The target is the nucleoid-associated protein PPA0205 from Actinomycetes: MTTGGFDLGGLDIGALLAQAQSVQNQLEAAQNQLAESNFEGTAGGGLVRATVTGTGELDALTIAPEALEDTDAETLADLVVAAVKDATGQARAMQQSLMPQMPSLGL

The starting design is a 92-residue minibinder: DITLTAKDLGAIVEAVEDKGIDEDDDDLTPEELKAALEKIKEALKGVGPNAVAFIEKLIDILKKDDDDDDKGKKKVLKTLFALIEVYKAFNS

Folding the sequences together gives this model.
Amino acid sequence: MTTGGFDLGGLDIGALLAQAQSVQNQLEAAQNQLAESNFEGTAGGGLVRATVTGTGELDALTIAPEALEDTDAETLADLVVAAVKDATGQARAMQQSLMPQMPSLGL
Amino acid sequence: DITLTAKDLGAIVEAVEDKGIDEDDDDLTPEELKAALEKIKEALKGVGPNAVAFIEKLIDILKKDDDDDDKGKKKVLKTLFALIEVYKAFNS
Repeated sequence: MTTGGFDLGGLDIGALLAQAQSVQNQLEAAQNQLAESNFEGTAGGGLVRATVTGTGELDALTIAPEALEDTDAETLADLVVAAVKDATGQARAMQQSLMPQMPSLGL
Repeated sequence: DITLTAKDLGAIVEAVEDKGIDEDDDDLTPEELKAALEKIKEALKGVGPNAVAFIEKLIDILKKDDDDDDKGKKKVLKTLFALIEVYKAFNS
């Protein structure tokens, strides 16, 4: 049984553990930043706006009065879905930008 | 603009379910729908002004078409249930 911290051909187990802890800390920081972030999407030229959290939960929905008055219900529903998808797309882009970058370890 | 938070939307869904309103109830009259919306509005007063404003807008839409064809009723029901379905799809 090989124990960490011994000289294993120049391998520094302590440095590897510190790097693993650093990656874990980065993941926790990214999760906290995402939970505190809001992203806004729009549809119909601004008739509907949706706000989601960085984790993808719907936070708020804003509907212009003319969207309620002048569109049919199916069109309004499509605008709401499109606005939410626009917002979640922005949240996903931030999730990707905050993930630790892994070198290609084998392509 | 009318801004509905997730809390507002959830309260609207609960109030509609408590009144037993069905989107396809062909026996529901516009007057019965208006009465149900007024009760829902009263239930939402403790939630916040935006939830109340949304219901008031639906009541206004219902009243604008007083012709004999139920257009206001159908629009209000379809709009309300479309919003409920989107909320449930994204808040699960």

The site combines an exposed strand edge with a largely nonpolar helical surface. Binder residues Ile2, Leu4 and Ala6 form backbone hydrogen bonds along the target strand from Asp59 to Ile63. The binder's third helix meets target Leu68 and Glu69, and its fourth runs past target Val80, Val81 and Val84. All structures and outcomes here are computed predictions, plausible but untested by experiment.

Every replacement is in the binder, and each mutant is compared with the incumbent, the best design up to that point.

## Mutant 1: Leu9Val/Val86His

Leu9Val/Val86His gives a predicted loss, so the starting design stays. Shortening binder residue 9 removes its light contact with target Leu58 and Leu61, while residue 86 shifts from target Val80 to Val81. A polar histidine may be poorly suited to these valines, though either replacement could be responsible.

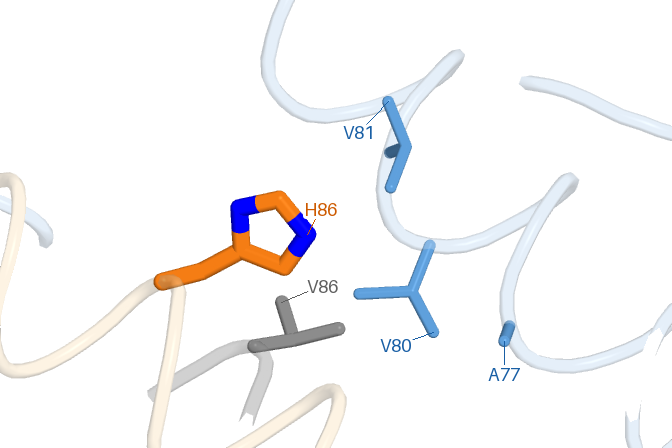
Val86His is shown beside target Ala77, Val80 and Val81, with the old side chain gray, the new one orange and target residues blue. Only one of the repeated predictions is pictured each time, with dashes for its possible hydrogen bonds; the description keeps to bonds found in a majority of the models.

## Mutant 2: Ala6Ile

Ala6Ile leaves the prediction essentially unchanged and is not kept. The backbone hydrogen bond to target Asp59 survives, while packing moves from that residue to target Leu58. In this design, the exchange appears to be an even one.

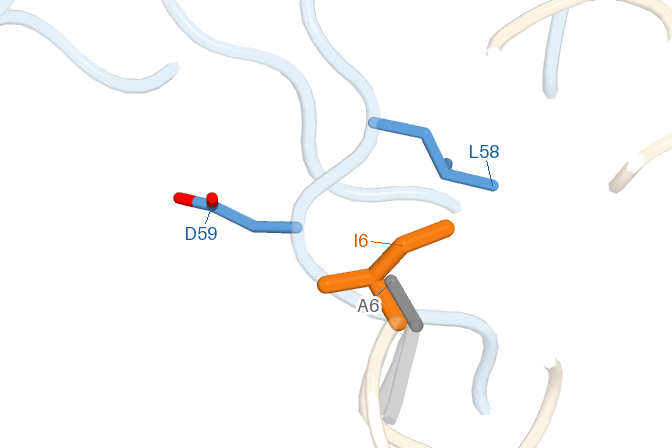
Ala6Ile is shown with target Leu58 and Asp59.

## Mutant 3: Asp18Glu/Thr79Ile

Asp18Glu/Thr79Ile brings a predicted gain and becomes the incumbent. On the binder's fourth helix, Thr79 only grazes target Leu68, Ala73 and Leu76, whereas isoleucine packs against both leucines. Trading a hydroxyl for more hydrocarbon suits such a patch. Binder residue 18 has no lasting target contact in either form, making Thr79Ile the likelier cause, although it is not tested alone.

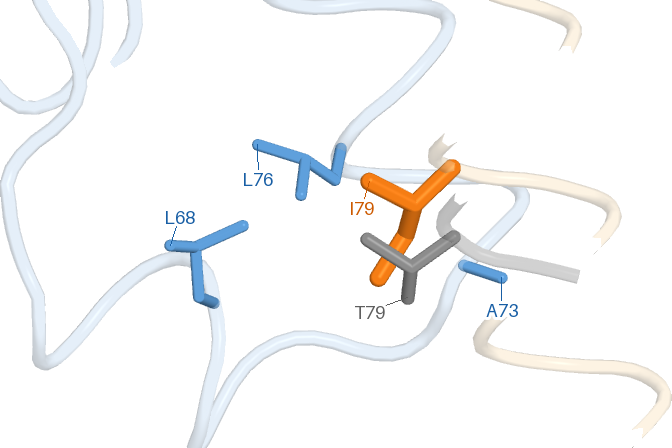
Thr79Ile appears beside target Leu68, Ala73 and Leu76.

## Mutant 4: Leu4Ala

Leu4Ala causes a large predicted loss and is discarded. In the incumbent, Leu4 sits in the binder's strand and shares a backbone hydrogen bond with target Leu61. With alanine, the binder cannot be placed reliably on the target. Alanine offers the same backbone groups, so the leucine side chain probably helps hold the strand in position.

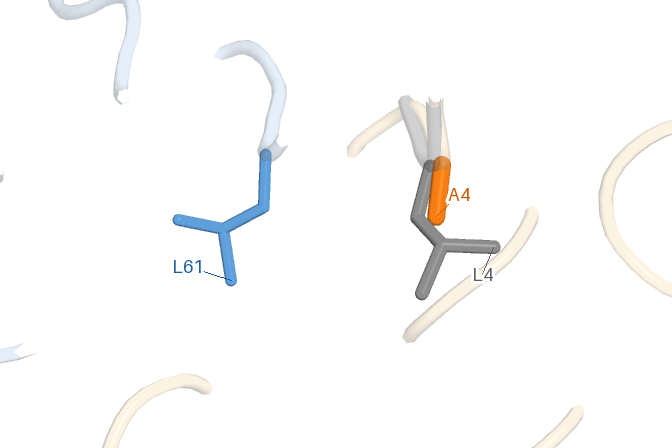
Leu4Ala is shown with target Leu61.

## Mutant 5: Leu4Tyr/Lys78Tyr

A large predicted loss follows Leu4Tyr/Lys78Tyr, and the incumbent stands. Binder Tyr4 keeps the backbone bond to target Leu61 and adds packing against Ile63. Binder Tyr78 reaches target Ala77 but gives up the lysine's salt bridge to target Glu74.

Although some contacts appear elsewhere, binder Phe54 leaves target Leu68, and binder Phe90 leaves target Glu57 and Leu58. The bulky rings may gain local contacts at the expense of the overall fit.

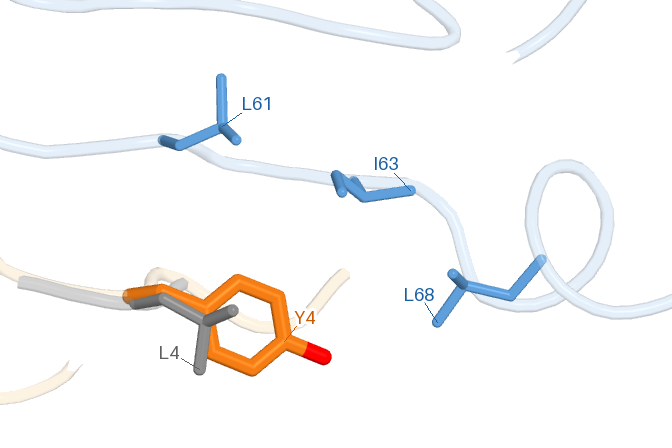
Leu4Tyr is drawn with target Leu61, Ile63 and Leu68.

## Mutant 6: Leu4Asn/Lys64Arg

Leu4Asn/Lys64Arg is dropped after a large predicted loss. Binder Asn4 retains the backbone bond to target Leu61, and residue 64 remains only loosely in touch with the target around Glu69. Elsewhere, binder Thr3 gains packing on target Thr62, while binder Leu83 loses target Val80. Given the result for Leu4Ala, removing the leucine is the more plausible cause.

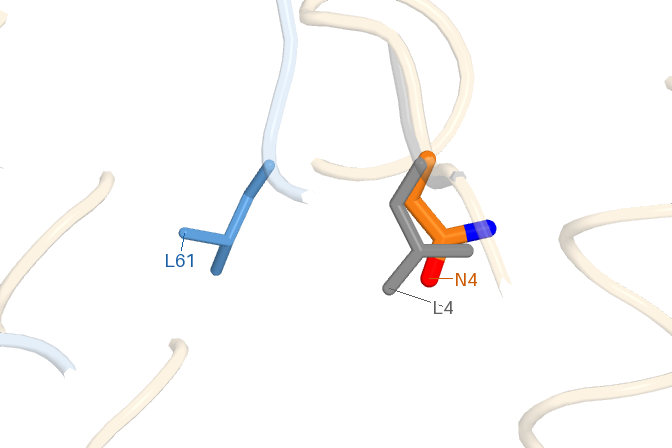
Leu4Asn appears beside target Leu61.

## Mutant 7: Asp1Val/Thr3Lys

With Asp1Val/Thr3Lys the outcome is a predicted loss, and neither replacement is kept. Binder Val1 rests against target Thr62 as the aspartate does. Binder Lys3, however, lies against target Ala60 and lacks the threonine's hydrogen bond to target Thr62. That bond may help secure the paired strands.

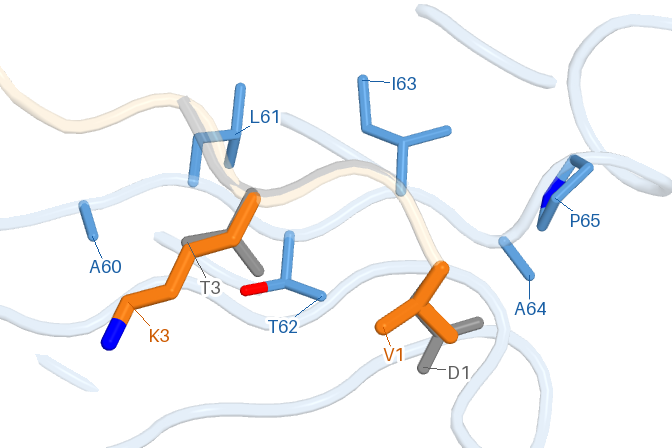
Asp1Val/Thr3Lys is shown along target residues Ala60 to Pro65.

## Mutant 8: Phe90Leu

Phe90Leu yields a predicted gain and is carried forward. Near the end of the binder's fourth helix, phenylalanine touches target Val52, Gly56, Glu57, Leu58, Val84 and Thr88, of which leucine keeps Leu58 and Val84. Neighbouring binder Asn91 now packs against target Leu58 and hydrogen-bonds to its backbone. Binder Ala6 also settles against target Asp59, though binder Lys78 loses its packing on target Glu74. The smaller, still nonpolar side chain seems to let nearby residues seat better.

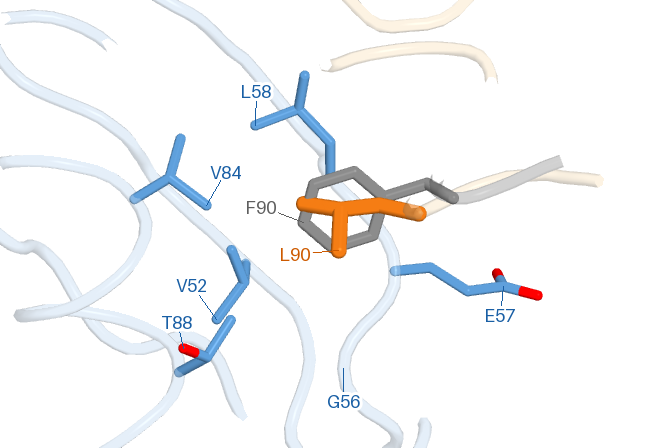
Phe90Leu is drawn among target Val52, Gly56, Glu57, Leu58, Val84 and Thr88.

## Mutant 9: Thr3Ile/Leu9Phe

Thr3Ile/Leu9Phe produces a large predicted loss, leaving the incumbent in place. Binder Ile3 touches target Thr62 but has no hydroxyl to bond with it, and binder Phe9 packs against target Leu61. Several other contacts disappear, including binder Ala6 packing on target Asp59 and binder Ala82 on target Ala77. The missing hydrogen bond, crowding by the ring, or both could account for the result.

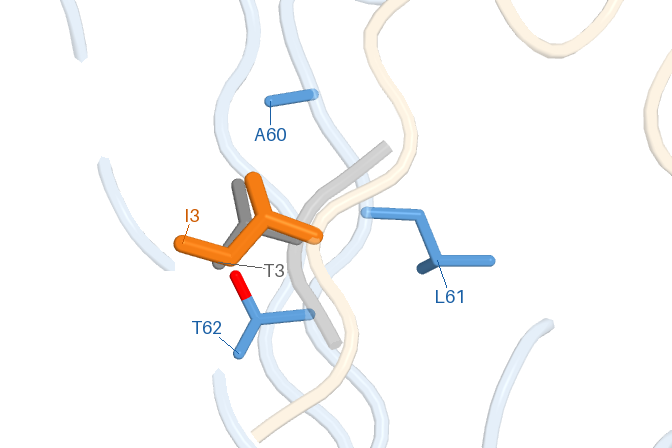
Thr3Ile is shown with target Ala60, Leu61 and Thr62.

## Mutant 10: Asn91Lys

Asn91Lys results in a large predicted loss and is set aside. The asparagine's packing and hydrogen bond with target Leu58 both vanish, and lysine finds no stable partner on the target. Binder Leu83 also parts from target Leu61. A short amide apparently fits this backbone site in a way that a long, flexible, charged side chain cannot.

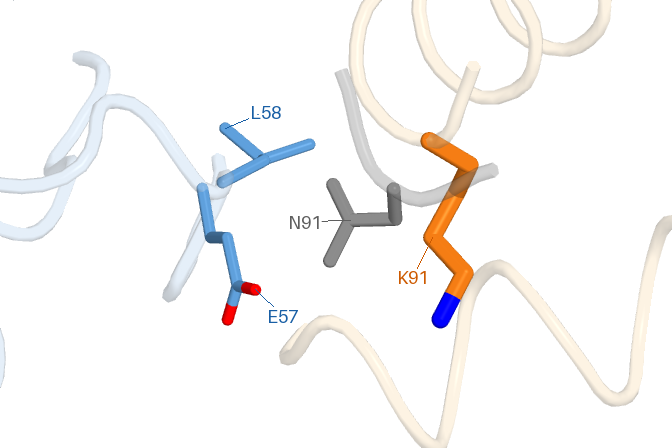
Asn91Lys appears beside target Glu57 and Leu58.

## Mutant 11: Ala6Ile

On the current incumbent, Ala6Ile gives a large predicted loss and is rejected. As in mutant 2, isoleucine keeps the backbone bond to target Asp59 and packs against target Leu58. This time binder Asn91 loses its hydrogen bond and packing with that same leucine, contacts that the starting design lacks. The two binder side chains probably compete for space, which would explain why a once neutral replacement is now costly.

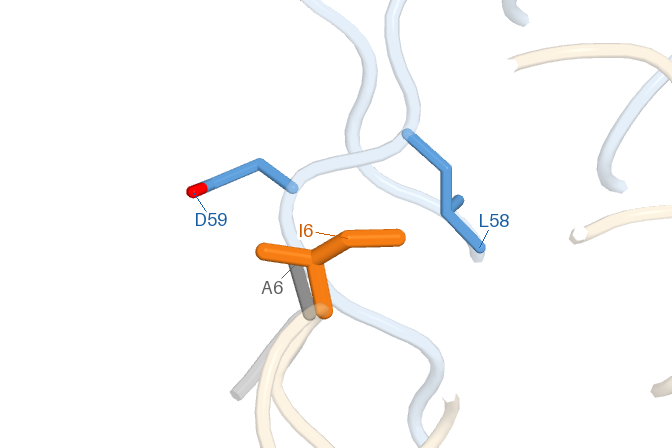
Ala6Ile is drawn next to target Leu58 and Asp59.

## Mutant 12: Lys78Met/Val86Phe

For Lys78Met/Val86Phe a loss is predicted, and the incumbent holds. Methionine preserves the contact with target Ala73, while phenylalanine keeps target Val80 and Val84 and extends to Leu58. Nearby, binder Ala82 and Leu83 lose their packing on target Ala77 and Leu61, respectively. The ring may prop the fourth helix away from the target, but its effect cannot be separated from the methionine's.

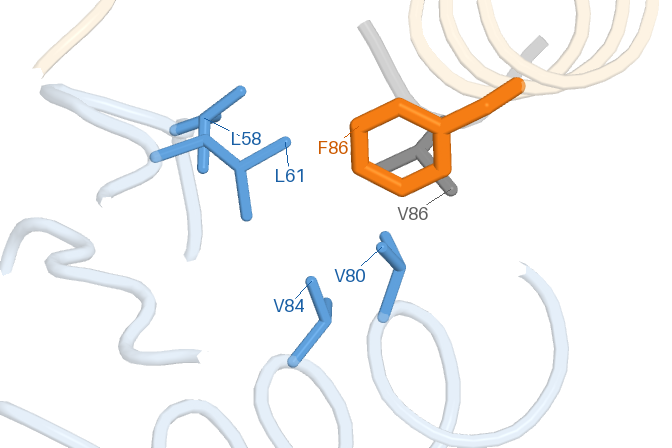
Val86Phe is shown among target Leu58, Leu61, Val80 and Val84.

## Mutant 13: Ala82Ile

A predicted gain comes with Ala82Ile, which joins the incumbent. This fourth-helix position faces target Ala77 before and after, and binder Ile61 gains contact with target Leu68. That second contact also appears in several losing mutants, so it is a weak explanation. More likely, isoleucine fills spare room opposite the target's small alanine.

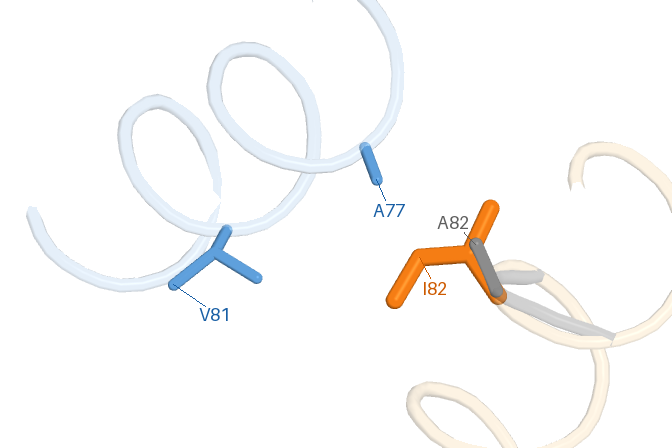
Ala82Ile appears with target Ala77 and Val81.

## Mutant 14: Asp1Ser/Lys57Val

Asp1Ser/Lys57Val is predicted to make little difference, so the incumbent is retained. Binder Ser1 lacks the aspartate's salt bridge to target Arg49 and only brushes the target. On the binder's third helix, Val57 packs against target Leu68 and Glu69 without the lysine's salt bridge to the latter. These charge pairs seem dispensable, perhaps because water competes for them or the valine's packing compensates.

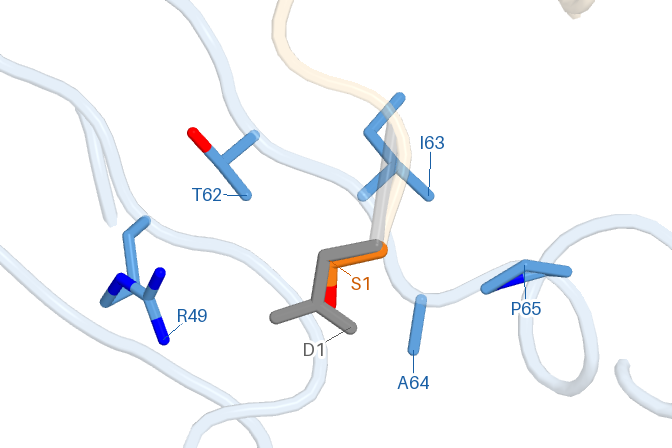
Asp1Ser is drawn with target Arg49 and Thr62 to Pro65.

## Mutant 15: Leu9Gly/Lys75Glu

Leu9Gly/Lys75Glu leads to a predicted loss and goes no further. Binder Glu75 still touches target Ala73, but cannot donate the hydrogen bonds that lysine makes to the backbone of target Leu68 and Glu69. Its negative charge may also be unwelcome beside this acidic stretch. Binder Gly9 loses the light contact with target Leu58 and Leu61 and could loosen the first helix, so both replacements may contribute.

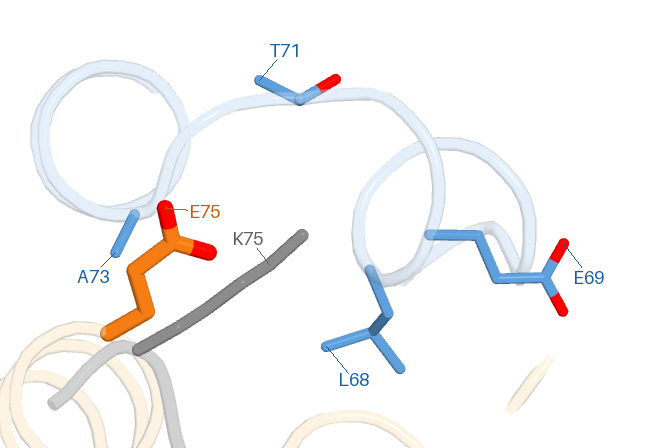
Lys75Glu is shown beside target Leu68, Glu69, Thr71 and Ala73.

## Mutant 16: Leu4Lys

Leu4Lys incurs a large predicted loss and is not adopted. Where leucine pairs through its backbone with target Leu61, the lysine mutant has no dependable bound arrangement, so there are no new contacts to interpret. The result fits the inference that this position needs both leucine's shape and its nonpolar character.

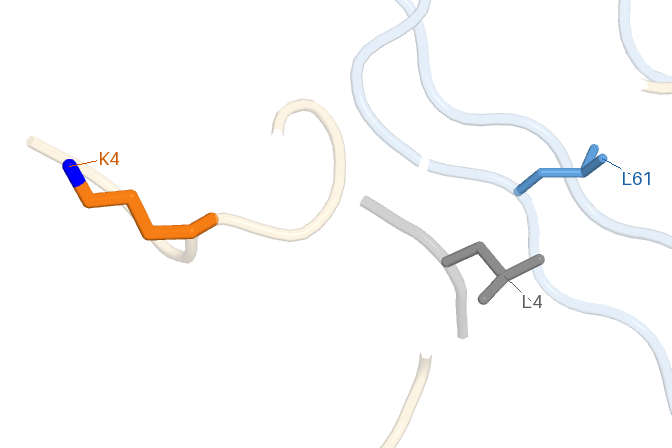
Leu4Lys, laid onto the earlier design's pose, is shown with target Leu61.

## What the target wants

The best design overall carries Asp18Glu/Thr79Ile/Ala82Ile/Phe90Leu: DITLTAKDLGAIVEAVEEKGIDEDDDDLTPEELKAALEKIKEALKGVGPNAVAFIEKLIDILKKDDDDDDKGKKKVLKILFILIEVYKALNS

It shows a large predicted gain over the start, and its interface is modelled with confidence.

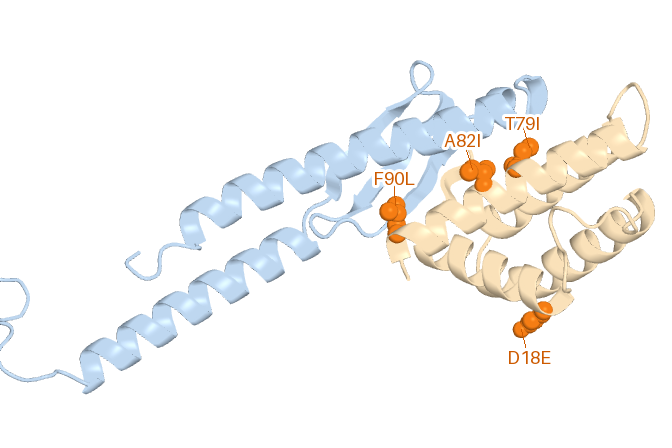
The whole final complex has the target in pale blue, the binder in pale orange and the side chains that differ from the start as orange spheres.

The predictions favor a binder that pairs with the target strand from Asp59 to Ile63 and lays aliphatic side chains across the adjoining helices. On the binder's strand, Leu4 is the residue to preserve: alanine and lysine each bring large predicted losses, as do the double mutants containing tyrosine or asparagine. Binder Thr3, hydrogen-bonded to target Thr62, also looks useful, though the evidence comes only from paired replacements.

Along the binder's fourth helix, the predictions favor matching side-chain size to the available room. That means isoleucine at 79 against target Leu68 and Leu76, isoleucine at 82 opposite target Ala77, and leucine rather than phenylalanine at 90 beside target Leu58. Binder Leu83 and Val86 complete this face, while Phe54, Lys57 and Ile61 of the third helix cover target Leu68. Hydrogen bonds to the target backbone flank the nonpolar stretch, from binder Asn91 at one end and from binder Lys75, whose value is less certain, at the other.

The predictions argue against lysine at binder position 91, and against bulk at position 6 once Asn91 engages target Leu58. More tentatively, they disfavor rings at binder position 86, an acid at 75 and replacing Leu9. The salt bridges from binder positions 1 and 57 appear negotiable, and a larger side chain seems worthwhile only when it leaves the surrounding contacts intact.